Target, an R3H domain-containing single-stranded nucleic acid binding protein from Cyanobacteriota: MSETKIQQGQQWLEELLQLIALPASVTPEVLPEAEGGDGFWLKINHEDLSEAQIMRVIGERGTTIDALQYLTNITLNHGIPREEQHPFTVDIGNYRQKRLSELEAIANEVAARVQDTGEEEAIENLSSAERRQMHTFFKEFGNLDTESRGQEPNRNLVVSLRP

Starting minibinder, 90 residues: QPSKEELKKLADIAIIELEKIHKEFQKAAPKAGFDDDDDDDDFFFFFFDDDDEEEFEEIMEPLYRFQKLRKKLKKVMAEIEKEDDDDDDD

The target site is largely helical, with nonpolar residues (W12, L19, I20, L71, I74) alongside charged ones (E15, R56, D66) and loops bearing H78 and P87. The binder has two helices joined by a long loop, and initially cannot be placed reliably on the target. All structures and binding changes are computed, and none is confirmed by measurement. Each design substitutes binder residues in the current lead, the best design so far.

## Design 1

F45->K replaces a loop phenylalanine whose contacts are undefined. With this substitution, the binder is predicted to bind about equally well. K45 finds no lasting partner, and the starting sequence remains the lead.

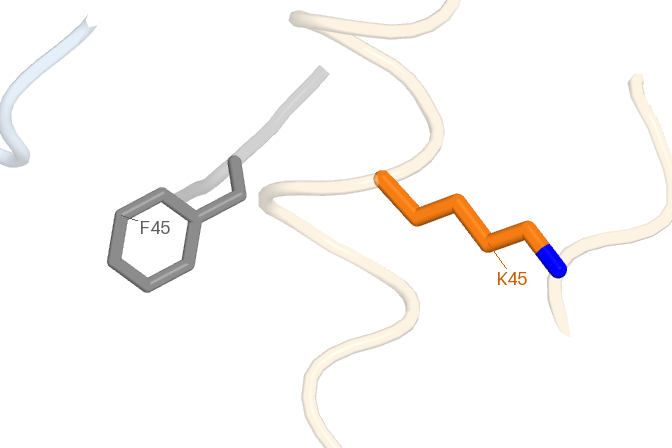
F45->K, with the old side chain gray and the new one orange; target residues, blue in close-ups, are too distant to appear here. Throughout, dashed lines are the polar contacts of just the one model drawn; the discussion ignores those that don't recur across predictions.

## Design 2

D36->P + I59->F alters the loop and helix 2, again without known prior contacts. Bearing both substitutions, the binder is modelled as binding more strongly, and becomes the lead. F59 rests against target I74, while P36 has no stable contact. The larger ring may anchor helix 2 and proline may stiffen the loop, but their effects cannot be separated.

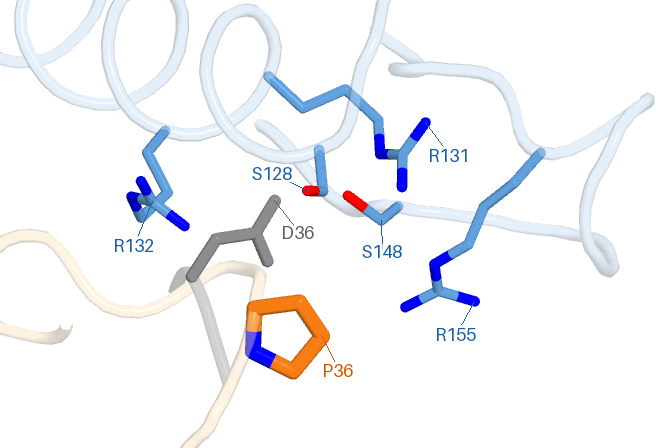
D36->P with target S128, R131, R132 and R155.

## Design 3

M60->E + L73->W changes helix 2, where M60 meets target I74 and H78, and L73 meets target L19. The predicted outcome is a loss of affinity, so neither is kept. No reliable placement emerges. Glutamate may suit a nonpolar contact poorly, or tryptophan may be too bulky.

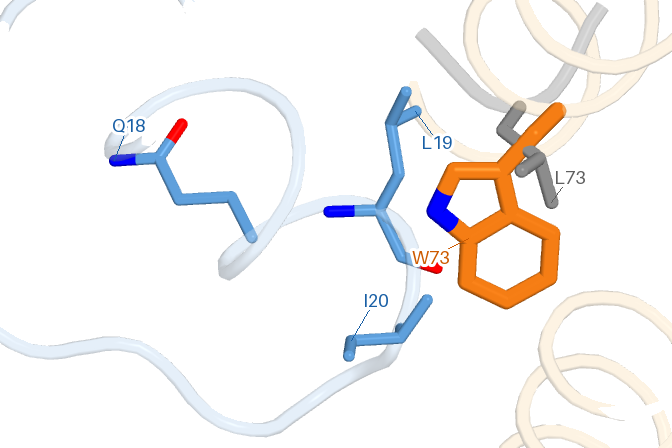
L73->W with target Q18, L19 and I20.

## Design 4

In I15->K + M60->L, the isoleucine originally contacts target I20, and the methionine target I74 and H78. Computed affinity worsens greatly, and the lead stands. The complex becomes uncertain. Burying a lysine charge is a plausible cause, although the leucine may contribute.

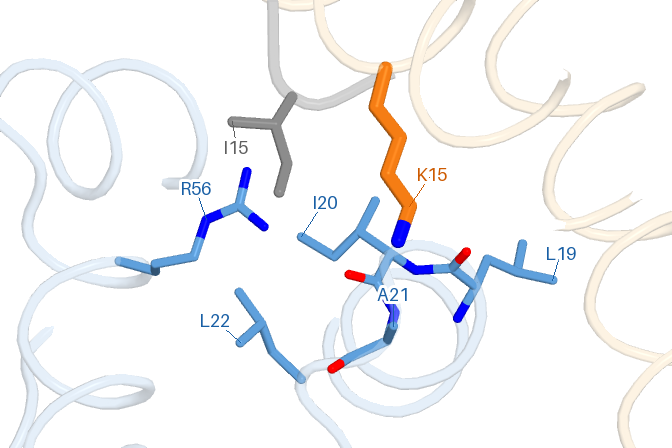
I15->K with target I20, L22 and R56.

## Design 5

D12->N + H22->F replaces an aspartate salt-bridged to target R56 and a histidine lying against target D66 and A67. Were this pair introduced, binding would be expected to suffer, and it is dropped. The binding mode is unresolved. Asparagine lacks the charge that complements arginine, and phenylalanine offers no polar group to the nearby acid; either could matter.

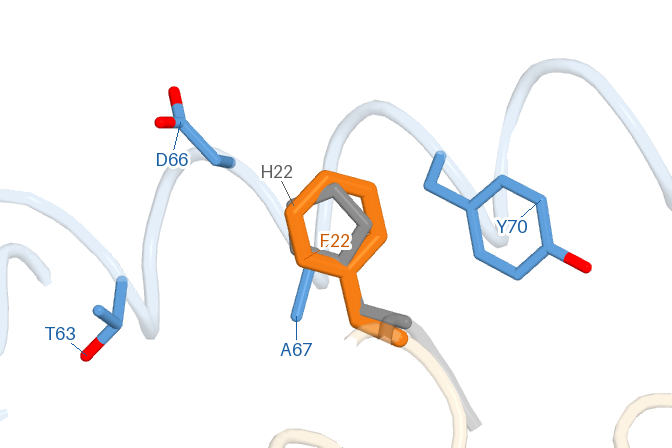
H22->F with target D66, A67 and Y70.

## Design 6

I15->T + L18->E affects helix 1, where I15 touches target I20, and L18 target A67 and L71. Binding is expected to fall sharply relative to the current lead, which is retained. The variant has no dependable position, perhaps because this helix face must stay hydrophobic.

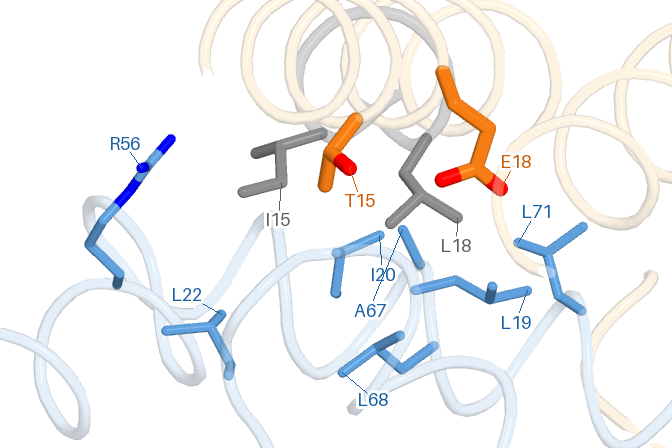
I15->T + L18->E with target I20, A67, L68 and L71.

## Design 7

F46->Y + R70->Y + K74->E changes a loop residue grazing target N73, N77 and Q85, and two basic residues that pair with target E15 and touch target L19. Binder R70 also meets target W12. With these substitutions, the binder is predicted to bind about as well, and the lead is unchanged.

Y46 contacts target R82, Y70 contacts target L16 and L19, and E74 keeps target L19 while approaching the like-charged E15. The loop also gains target S128 and R131. These contacts may offset the lost salt bridges.

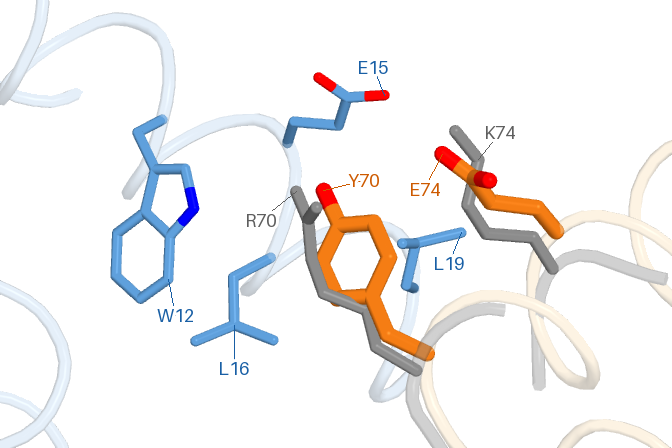
R70->Y + K74->E with target W12, E15, L16 and L19.

## Design 8

A11->V enlarges a helix 1 residue set against target I20. Carrying valine, the binder is modelled as binding far less strongly, so alanine stays. No trustworthy complex results, suggesting that this spot tolerates extra, purely nonpolar bulk poorly.

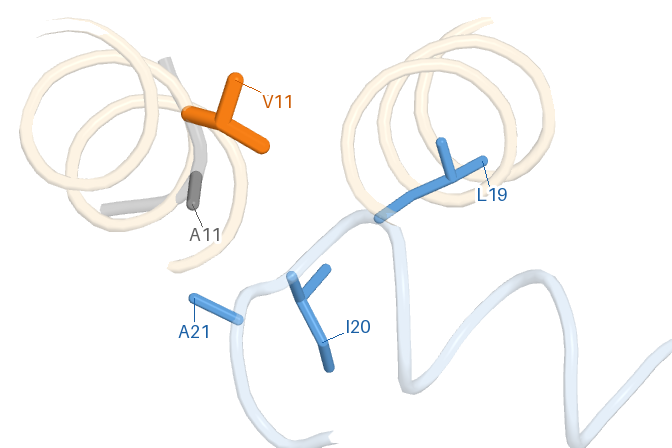
A11->V with target L19, I20 and A21.

## Design 9

A11->L + D39->Y + F46->I changes the same alanine beside target I20, plus two loop residues with little or no contact. The prediction is a large loss of affinity, and all three are discarded. Placement is again uncertain. Leucine may share valine's difficulty, though the loop substitutions cannot be excluded.

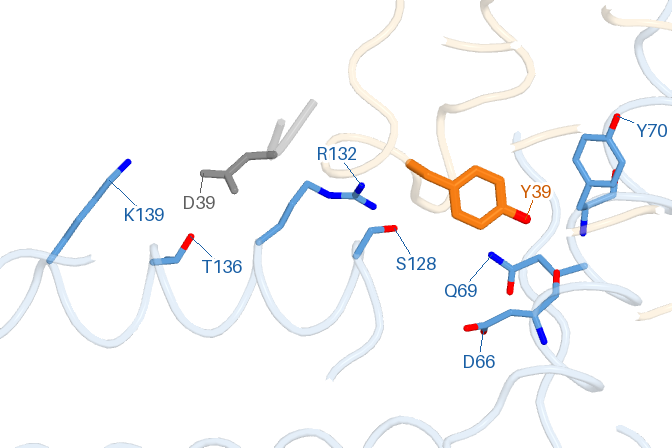
D39->Y with target D66, Y70, R132 and K139.

## Design 10

H22->I + F44->S removes the histidine beside target D66 and A67 and a loop ring touching target P87. Modelled affinity is much worse, leaving the lead in place. No clear arrangement is found. Position 22 may prefer a polar group, or the lost ring may matter.

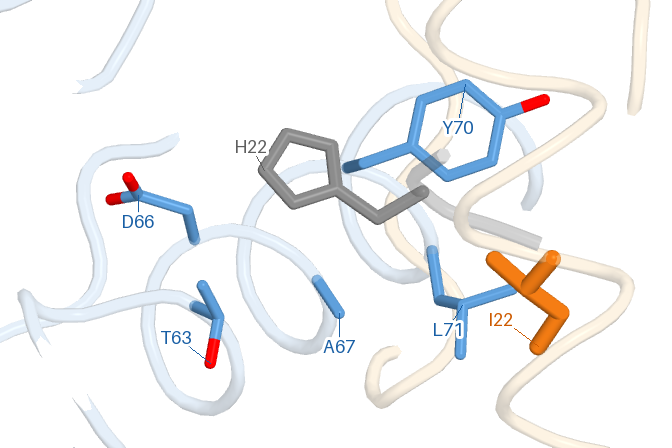
H22->I with target D66, A67 and Y70.

## Design 11

E19->I replaces a helix 1 glutamate that touches and hydrogen-bonds to target T64. If it were made, binding would be expected to improve, and it is carried forward. I19 lies against target T63 and T64, whose methyl groups may favor a nonpolar neighbor. The loop may also contribute: P36 and D37 gain hydrogen bonds to target S128, and D39 a salt bridge to target K139.

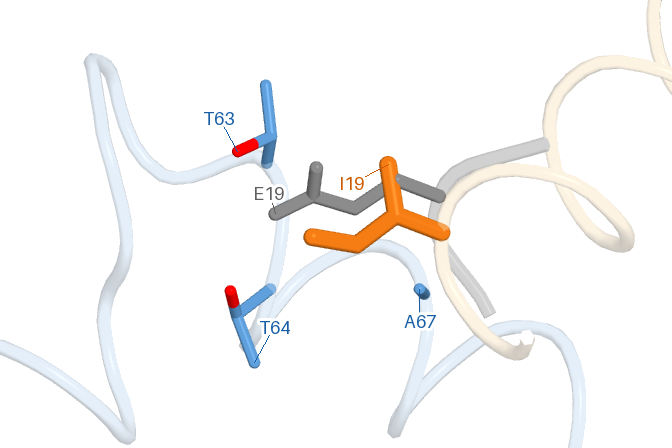
E19->I with target T63, T64 and A67.

## Design 12

I15->F + F44->L + F47->Y alters residues that respectively contact target I20, contact target N73, N77 and Q85, and brush target R82. Binding is expected to stay roughly level with the current lead, which is kept.

F15 reaches target I20, L22, R56 and T64, suggesting room for a larger hydrophobe. However, L44 disengages, Y47 remains marginal, and binder I19 and R70 lose contacts, so gains and losses may cancel.

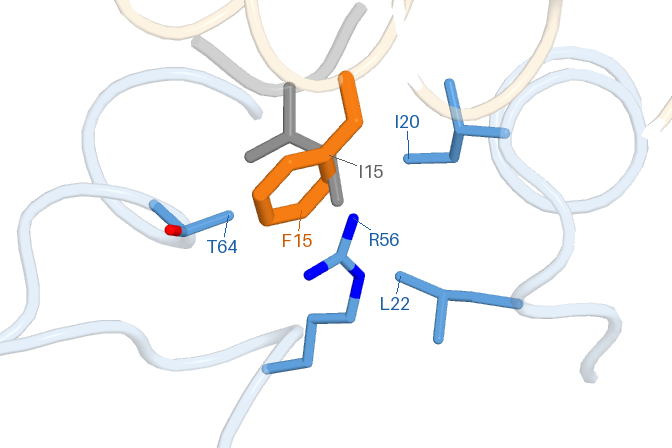
I15->F with target I20, L22, R56 and T64.

## Design 13

K8->N + A11->T + L63->M replaces an unengaged lysine, the alanine against target I20 and A21, and a helix 2 leucine against target I74. With all three made, the binder is predicted to bind better and takes the lead.

N8 hydrogen-bonds to target R56, and M63 spans target I74 and H78. T11 touches target L22 and R56 and hydrogen-bonds to the backbone of target I20. Threonine resembles valine in size, so its hydroxyl may be what makes it acceptable, although no substitution is isolated here. Meanwhile, binder I15 shifts from target I20 to R56 and T64, and the loop's bonds to target S128 disappear.

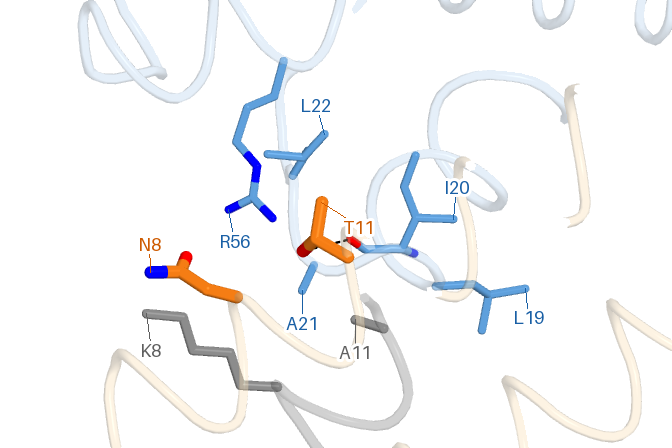
K8->N + A11->T with target I20, A21, L22 and R56.

## Design 14

In H22->K + P30->K + D39->S, only the histidine has persistent contacts in the current lead, with target D66, A67 and Y70. So substituted, the binder is computed to bind more strongly, and all three are adopted.

K22 touches target A67 and Y70, and binder Q26 gains that tyrosine too. K30 and S39 remain free, and N8 loses its hydrogen bonds to target R56. Lysine may suit position 22 by combining an aliphatic stem with a polar tip, but no salt bridge to target D66 appears, and the contacts do not clearly explain the gain.

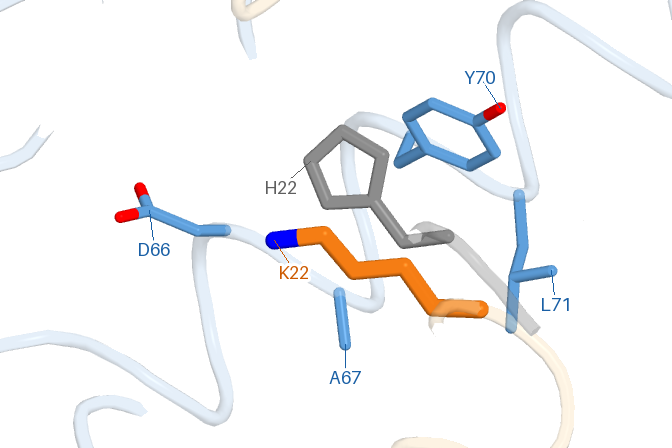
H22->K with target D66, A67, Y70 and L71.

## Design 15

I19->T + D42->Y + R70->N replaces an isoleucine now only skimming target T63, T64 and A67, a loop aspartate on target A129, and the arginine engaging target W12 and E15. A loss of affinity is predicted, and the set is rejected. Y42 reaches target N73 and P87, but T19 and N70 make only glancing contacts, and binder F46 loses its hydrogen bond to target Q85. These losses may outweigh contacts gained elsewhere.

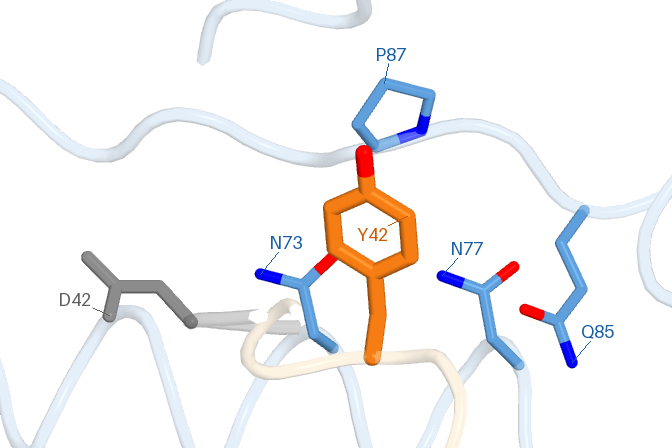
D42->Y with target N73, N77, Q85 and P87.

## Design 16

K74->R exchanges basic residues at a helix 2 position touching target L19. Predicted affinity is roughly maintained, and lysine stays. R74 keeps that contact and adds a salt bridge to target E15. Since the design with glutamate here also comes out level, charge at this position seems to matter little.

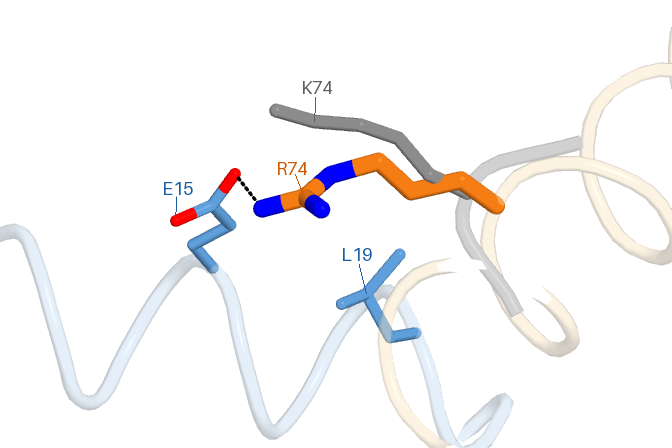
K74->R with target E15 and L19.

## What the target favors

Design 14 is the best overall, with a confidently modelled interface and far better predicted binding than the start. It carries K8->N + A11->T + E19->I + H22->K + P30->K + D36->P + D39->S + I59->F + L63->M.

Final sequence: QPSKEELNKLTDIAIIELIKIKKEFQKAAKKAGFDPDDSDDDFFFFFFDDDDEEEFEEFMEPMYRFQKLRKKLKKVMAEIEKEDDDDDDD

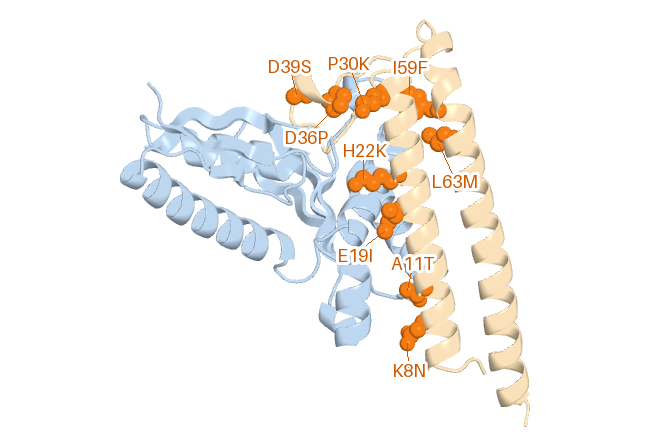
The final complex, with the target pale blue, the binder pale orange and side chains differing from the start as orange spheres.

On helix 1, the predictions favor a hydrophobic face: A14, I15, L18 and F25 cover target I20, T64, Y70, L71 and I74. Polar residues border it, with T11 bonding to the backbone of target I20, D12 pairing with target R56, and K22 and Q26 against target Y70. Isoleucine is preferred to glutamate at position 19.

On helix 2, large nonpolar side chains carry much of the interface: F56 and M63 meet target H78, F66 meets target W12 and L71, and L73 and M77 meet target L19. Binder R70 pairs with target E15, although that charge appears replaceable. In the loop, binder F45 to F48 lay aromatic rings over target N73, I74, H78, R82 and P87.

The predictions most directly disfavor valine at binder position 11. From combined substitutions, and so less certainly, they also argue against leucine at 11, polar or charged residues at 15 and 18, purely hydrophobic residues at 22, loss of the acid at 12, glutamate at 60, asparagine at 70 and tryptophan at 73.